Student: The target is a RelE/ParE family toxin from Campylobacterales: MYRLEIADYAKSIIAKQNPKNQRLLQSKLDDLEQGNFSGDKALKGRHKGKFRKRAGDFRIIYLKSEEVLLVCVIHIGHRKDIYKD

The starting antibody Fv is: VH: DVQLQESGPSLVKPSQTLSLTCSVTGDSISNKIWSWIRKFPGNRLEYMGYVWISDITFYNPSLKSRISITRDTSKNQYYLDLNSVTTEDTATYYCANGEPDYWGQGTLVTVSA VL: DIVLTQSPATLSVTPGNSVSLSCRASQSVGNELHWYQQKSHESPRLLIKYASTLESGIPSRFSGSGSGTDFTLSINSVETEDFGMYFCQQGNSYPLTFGGGTKLEIK

Computed backbone of the complex, before any changes:
């Protein structure tokens, strides 16, 4: 349903994960493709317009457009590394 | 509901490139991990690698950069290229998902002069 | 690479008897150990996932146990359709690896 675009930095994070973490991320990315945003948090302040999906210890930060059915994943971060952003 | 089907040549000469196609039905390949696995004579299984979202790949170091796994989301297909084959590459080749819990039927590729 | 060692290599059994197949990992794989059956001219069929979870549609005479490095597949009252190859596979680390297999054959 939605087309996904993944920023290069997010790709590098995904690629280095072990199989268990990749299966979890795959499941959450599939949710985004199917338009399942249930339980996701709309971010505030200077991040207004962005959303956060939980994936275990990971956070997927994305933008969405219902008009063109597009999700842009702009960041994936482990909660231990969240302040590096 | 997910079905995978290998296709390609059954005979390849040494030093050539082995090229296989996996056709996937019942699901879109775009955001999922899709693997190649081979089974040698004598029943030894080897995980070859995967392709995933945005063309992220993993290749088994045992294949020493001879391997390339690519995809075409518009055709819902993904591909294996194995360069510079020898008789040691004779095996049954399977496409599979990431777990893997869905497997193709397998295709025997013989490498012989 | 994580090496999986299966034993025995061949197991001969009379239908109706029970058997156990062993898989040992060179390092801990937690519960990321899966069991497959492969009959002649067929693709592998998942039997047990995550060491002990029976896959949907698999007969209850199959069961799995273990964690870490030592794992067992048990078949209670072997039936004639059970003969074939059995593989364990670890899902803890890339590359995914498989055991060398146990051939279950009629005695």
């Amino acid at each position: 349903m939605y087309r996904l675009e993944i920023a290069d930095y997010a790709k590098s994070i995904i690629a280095k994960q072990n199989p268990k973490n990749q299966r979890l991320l795959q499941s959450k990315l599939d949710d985004l493709e199917q338009g399942n945003f249930s339980g996701d948090k709309a971010l505030k302040g200077r991040h207004k317009g962005k959303f956060r999906k939980r994936a275990g210890d990971f956070r997927i930060i994305y933008l969405k457009s219902e008009e063109v059915l597009l999700v842009c994943v702009i960041h994936i971060g482990h909660r231990k590394d969240i302040y590096k952003d | 509901d997910v079905q995978l089907q290998e296709s390609g040549p059954s005979l390849v000469k040494p030093s050539q490139t082995l090229s296989l196609t996996c056709s996937v039905t019942g699901d879109s390949i775009s955001n999922k991990i899709w693997s190649w696995i081979r089974k040698f004579p004598g029943n030894r299984l080897e995980y070859m690698g995967y392709v995933w979202i945005s063309d992220i790949t993993f290749y088994n170091p045992s294949l020493k950069s001879r391997i390339s796994i690519t995809r075409d989301t518009s055709k819902n297909q993904y591909y294996l290229d194995l360069n510079s084959v020898t008789t040691e590459d004779t095996a049954t080749y399977y496409c599979a998902n990431g777990e893997p819990d869905y497997w193709g039927q397998g295709t025997l590729v013989t490498v012989s002069a | 690479d994580i090496v999986l060692t299966q034993s025995p290599a061949t197991l001969s059994v009379t239908p109706g008897n029970s058997v156990s197949l062993s898989c040992r990992a060179s390092q801990s794989v937690g519960n990321e150990l899966h069991w497959y059956q492969q009959k002649s001219h067929e693709s592998p069929r998942l039997l047990i996932k995550y060491a002990s979870t029976l896959e949907s549609g698999i007969p209850s005479r199959f069961s799995g146990s273990g964690s870490g490095t030592d794992f067992t597949l048990s078949i209670n009252s072997v039936e004639t359709e059970d003969f074939g190859m059995y593989f364990c596979q670890q899902g803890n680390s890339y590359p995914l690896t498989f055991g060398g297999g146990t051939k279950l054959e009629i005695k």

Where do they meet?

Tutor: Mostly on the target's helices. Numbering is sequential along each chain; antibody residues are marked heavy or light, and unmarked ones are the target's. Heavy CDR-H2 covers K11, I14, A15, Q22 and Q26, heavy CDR-H1 reaches E33, and the light chain meets P19, Q22 and R23. All structures and binding effects here are computed, with none tested experimentally.

Student: Does heavy I56V help or hurt?

Tutor: It is predicted to help, and becomes the running best. The smaller CDR-H2 side chain still packs against K11, I14 and A15, while heavy N31 gains a hydrogen bond to D30. Valine may let the binder settle more comfortably.

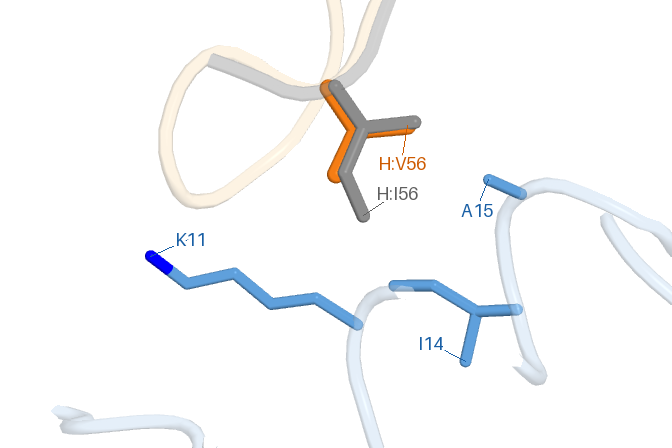
Heavy I56V beside K11, I14 and A15, with the old side chain gray, the new orange and target residues blue. Throughout, dashed lines are the polar contacts of just the one model drawn; some don't hold up in repeat predictions, and the text doesn't count them.

Student: Is the interaction likely to be reinforced by heavy S54D with light S93G/Y94N?

Tutor: No, likely undermined badly. Heavy D54 meets K11 without forming a salt bridge, and light G93 only grazes R23. In CDR-L3, light N94 hydrogen-bonds to R23 but gives up tyrosine's packing and hydrogen bond with Q22, a possible cause.

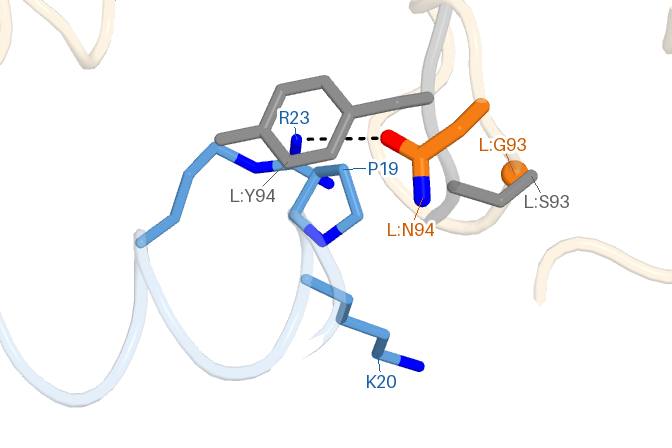
Light S93G/Y94N near P19, K20 and R23, with the old binder overlaid on the new pose.

Student: Can heavy V56S out-bind the running best?

Tutor: No, it falls far short in the prediction. Serine loses K11 and I14 and only brushes A15, suggesting this patch needs a nonpolar side chain.

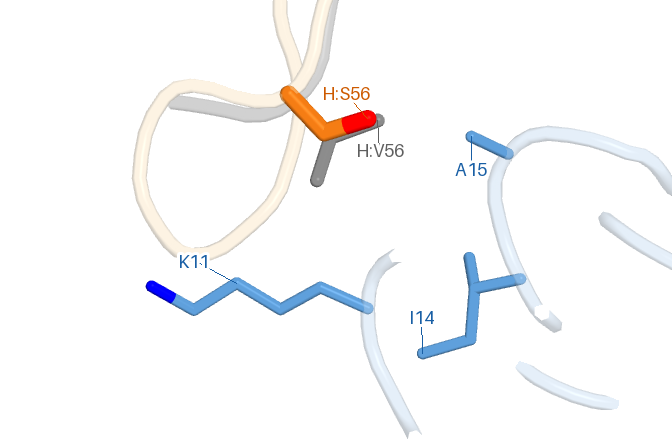
Heavy V56S beside K11, I14 and A15.

Student: Does light Y94D help or hurt?

Tutor: It is predicted to hurt greatly. Aspartate forms a salt bridge with R23 but abandons Q22. The pose shifts: heavy S30 and heavy N31 lose their hydrogen bonds to E33, which now pairs with heavy K32 but sits near the like-charged heavy D27. The new bridges apparently cannot cover the losses.

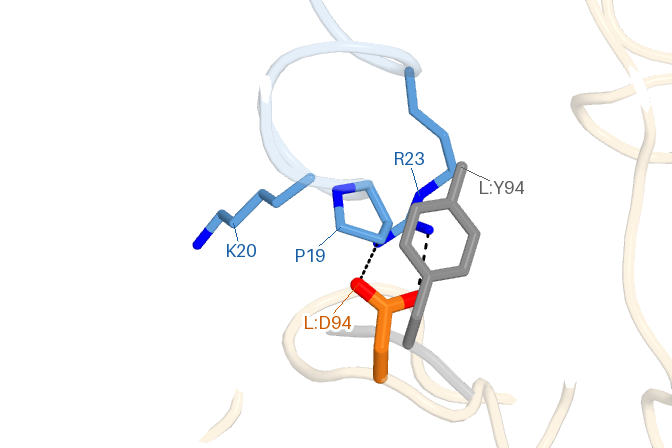
Light Y94D near P19, K20 and R23, with the old binder overlaid on the new pose.

Student: Is heavy S54L likely to reinforce the interaction?

Tutor: No, it likely undermines it severely. Leucine keeps serine's K11 contact and adds I6, so the contacts don't explain the drop.

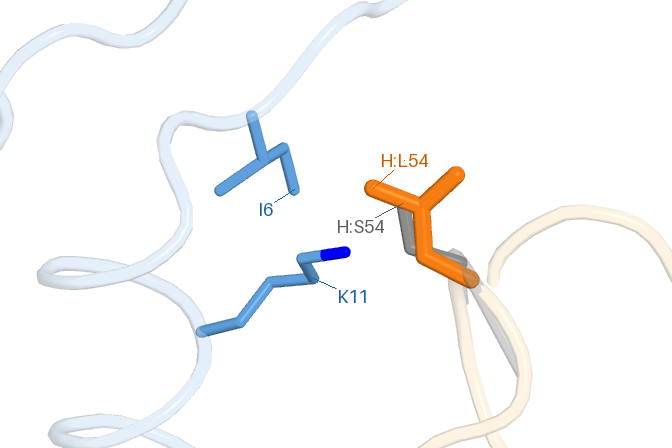
Heavy S54L beside I6 and K11.

Student: Can heavy E99N out-bind the running best?

Tutor: No, the prediction is roughly a tie, so glutamate stays. Both side chains merely skim R23 from CDR-H3, so the charge probably contributes little.

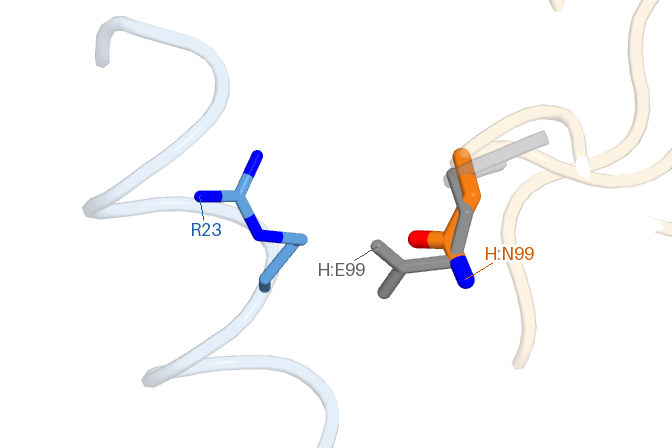
Heavy E99N near R23.

Student: Does heavy W52Y/S54L with light Y50G help or hurt?

Tutor: It hurts considerably in the model. Heavy Y52 trades Q26 for A15, heavy L54 adds S12, and the pose shifts, breaking hydrogen bonds to D30 and E33. Glycine also removes light Y50's packing and hydrogen bond with R23, a plausible cost.

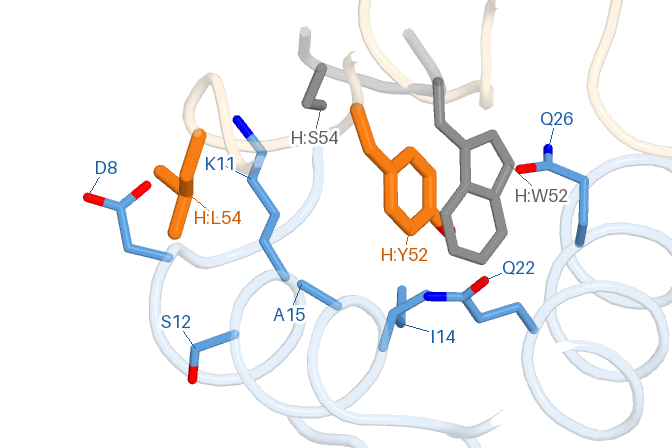
Heavy W52Y/S54L among D8, K11, S12, I14, A15, Q22 and Q26.

Student: Is the interaction likely to be reinforced by heavy S30N/Y50E with light N92T?

Tutor: No, likely much weakened, and no reliable pose emerges. Light N92 was peripheral, but heavy S30 bonded to E33 and heavy Y50 to Q22. Putting a charge where that ring packed may be costly.

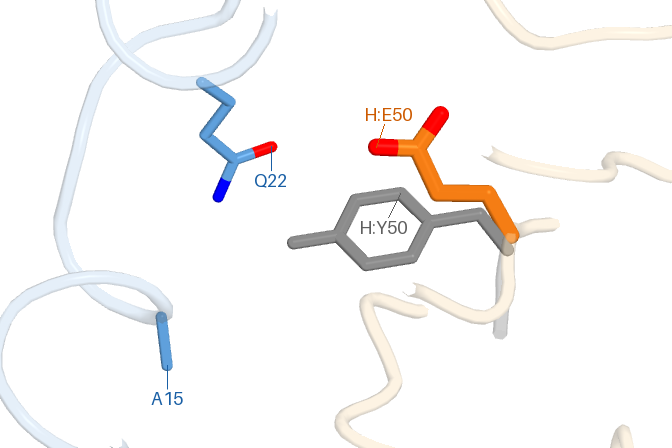
Heavy Y50E near A15 and Q22, overlaid on the earlier pose.

Student: Can heavy S30G/W52T with light Y94K out-bind the running best?

Tutor: No, it is predicted to fall far short, with its placement uncertain. It removes the hydroxyl that bonded to E33 and both rings flanking Q22, and lysine might repel R23.

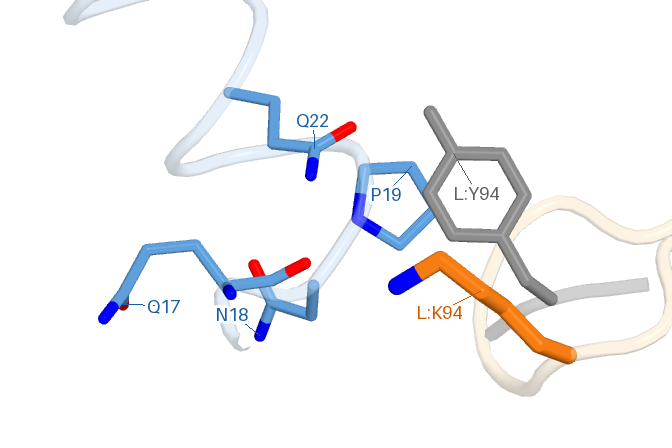
Light Y94K near Q17, N18, P19 and Q22, overlaid on the earlier pose.

Student: Does heavy W52Y/P100R with light Y94D help or hurt?

Tutor: It helps, by the prediction, and becomes the running best. Heavy Y52 keeps tryptophan's contacts with I14, Q22 and Q26. Light D94 bridges to R23 and the pose shifts, again exchanging hydrogen bonds to E33 for heavy K32's salt bridge. Heavy position 100 makes no lasting contact before or after. Since light Y94D alone does poorly, one or both heavy mutations seem to make the difference.

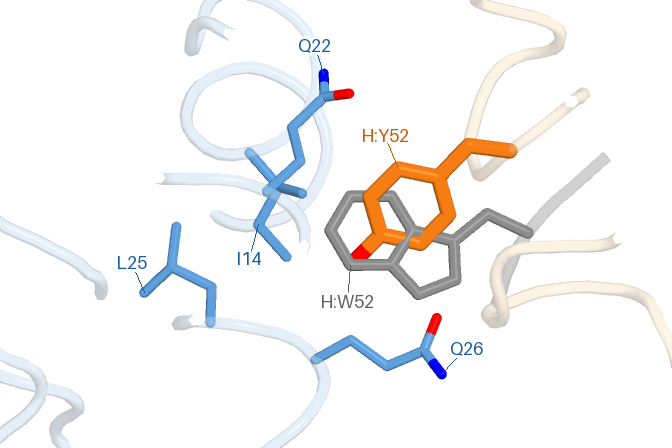
Heavy W52Y beside I14, Q22, L25 and Q26.

Student: Is heavy I33E/Y52L likely to reinforce the interaction?

Tutor: No, it likely undermines it sharply, and the model cannot place the binder confidently. Heavy I33, in CDR-H1, lay against R23 and Q26, and heavy Y52 spanned I14, Q22 and Q26. Glutamate and leucine may replace that packing poorly.

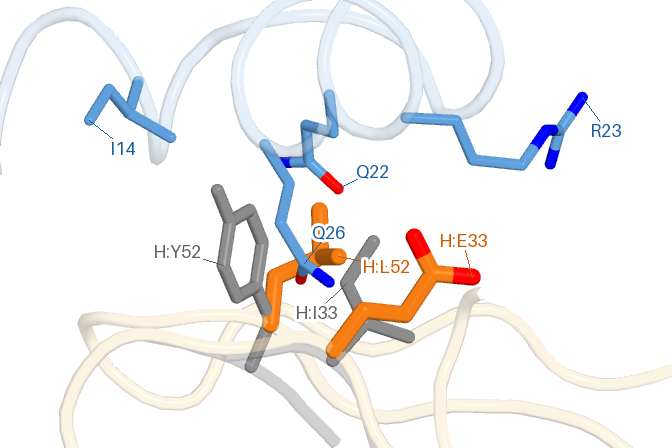
Heavy I33E/Y52L near I14, Q22, R23 and Q26, overlaid on the earlier pose.

Student: Can heavy Y52N with light N92Y/D94L out-bind the running best?

Tutor: No, it falls well short in the model, without a dependable pose. It sacrifices the heavy Y52 ring, light N92's hydrogen-bonding amide near K20 and the charge paired with R23; any could matter.

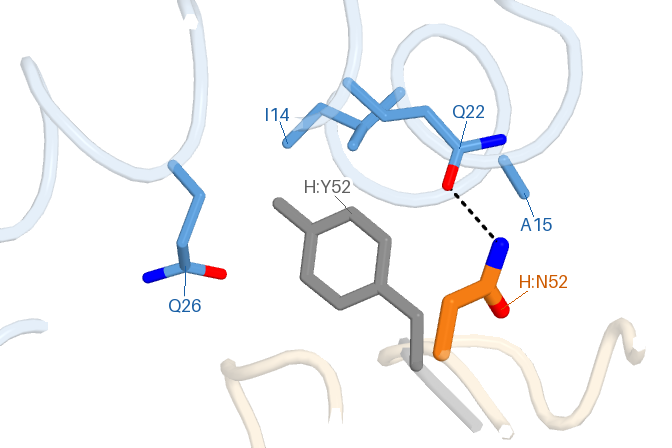
Heavy Y52N near I14, A15, Q22 and Q26.

Student: Does heavy I33R with light D94S help or hurt?

Tutor: It is expected to hurt badly, and the binder sits differently. Heavy R33 hydrogen-bonds to Q26 but no longer packs against R23, while light S94 loses the salt bridge. Losing hold of R23 from both chains may explain it.

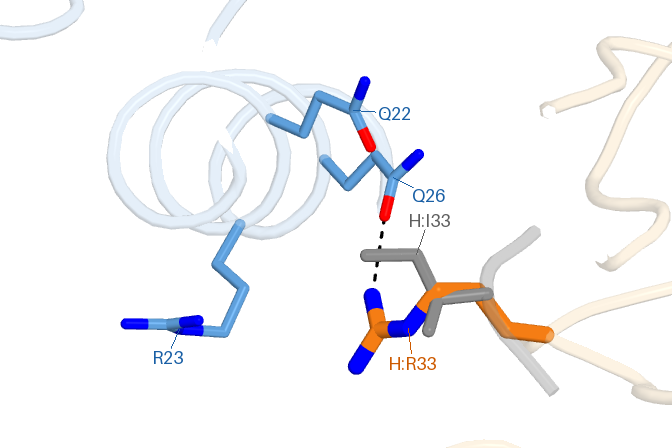
Heavy I33R beside Q22, R23 and Q26.

Student: Is the interaction likely to be reinforced by heavy I33F with light G91S?

Tutor: No, likely left as is, so neither is kept. Phenylalanine retains R23 and Q26 and adds Q22, while heavy K32 gains a bridge to D30 but leaves Q26. Light position 91 still bonds to R23 through its backbone, which either residue can supply.

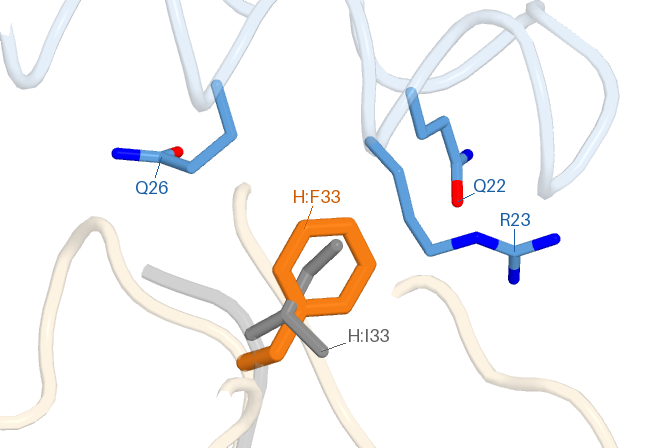
Heavy I33F beside Q22, R23 and Q26.

Student: Can heavy F58K out-bind the running best?

Tutor: No, its predicted binding is far weaker. This CDR-H2 lysine hydrogen-bonds to the backbone of A15 and Q17, but the ring's packing on P19 disappears, as does light E32's salt bridge with K20. Proline probably suits a flat nonpolar partner better.

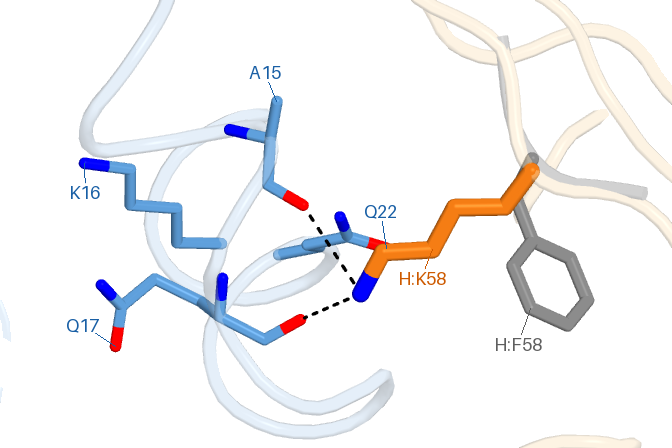
Heavy F58K near A15, K16, Q17 and Q22, with the old binder overlaid on the new pose.

Student: Does heavy Y52Q/I53V with light D94Q help or hurt?

Tutor: The prediction is that it hurts greatly, and the pose is unresolved. It removes the central ring, shortens heavy I53 where it met K11 and I14, and neutralizes R23's partner. Their effects cannot be separated.

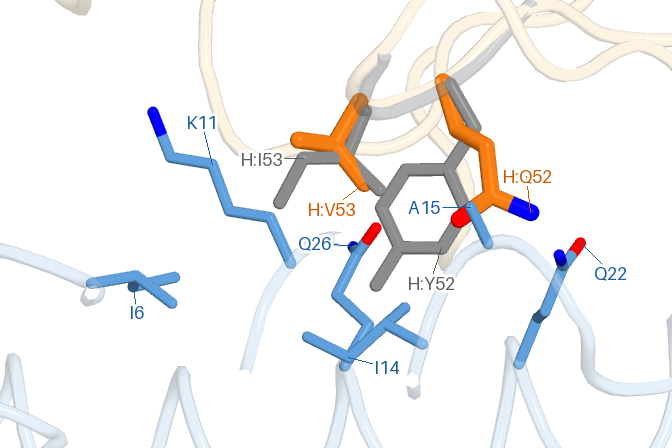
Heavy Y52Q/I53V near I6, K11, I14, A15, Q22 and Q26, overlaid on the earlier pose.

Student: Is heavy S54L/E99S likely to reinforce the interaction?

Tutor: Yes, likely reinforced, and both are kept. Heavy L54 packs against K11, S12 and A15, where serine made only glancing contact. Heavy S99 has no stable contact but removes a negative charge near D30. Light L96 gains R23, though light E32 loses its bridge to K20. The shifted pose may now accommodate leucine, but neither mutation is tested alone in it.

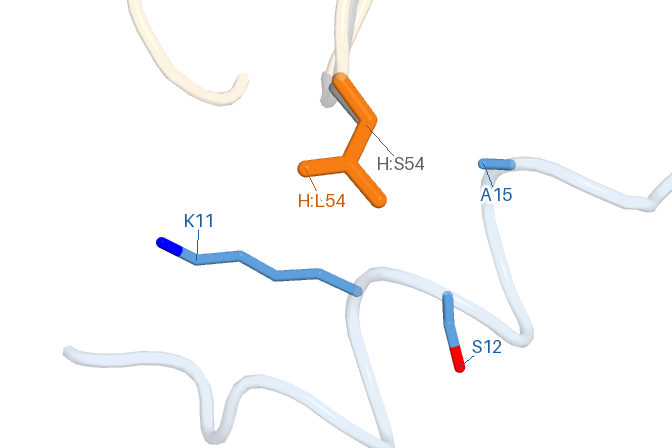
Heavy S54L beside K11, S12 and A15.

Student: Which design is best overall?

Tutor: That candidate, carrying heavy W52Y/S54L/I56V/E99S/P100R and light Y94D. Its interface is confidently modelled, and it is predicted to bind far better than the start: VH: DVQLQESGPSLVKPSQTLSLTCSVTGDSISNKIWSWIRKFPGNRLEYMGYVYILDVTFYNPSLKSRISITRDTSKNQYYLDLNSVTTEDTATYYCANGSRDYWGQGTLVTVSA VL: DIVLTQSPATLSVTPGNSVSLSCRASQSVGNELHWYQQKSHESPRLLIKYASTLESGIPSRFSGSGSGTDFTLSINSVETEDFGMYFCQQGNSDPLTFGGGTKLEIK

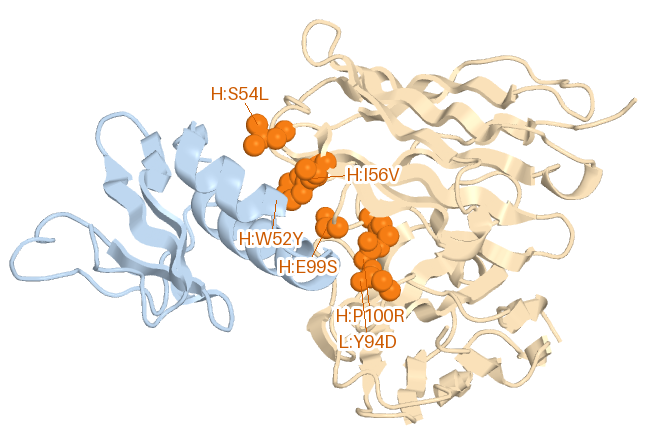
The final complex, with the target pale blue, the binder pale orange and side chains changed from the start as orange spheres.

Student: What does this target want from a binder?

Tutor: The predictions favor nonpolar cover over K11, I14 and A15 from heavy I53 and heavy V56, and aromatic rings at heavy 50, 52 and 58 around Q22, Q26 and P19. Heavy 33 suits isoleucine or phenylalanine against R23 and Q26. Polar contacts complete the site: light D94 and the light G91 backbone with R23, light N92 with K20, and heavy K32 with E33.

Avoid serine at heavy 56 and lysine at heavy 58. Nonaromatic residues at heavy 52 and charges at heavy 33 also look unfavorable, though they appear only in combinations. Light D94 and heavy L54 depend on context: each does poorly alone in an earlier design, yet both belong to the best predicted one.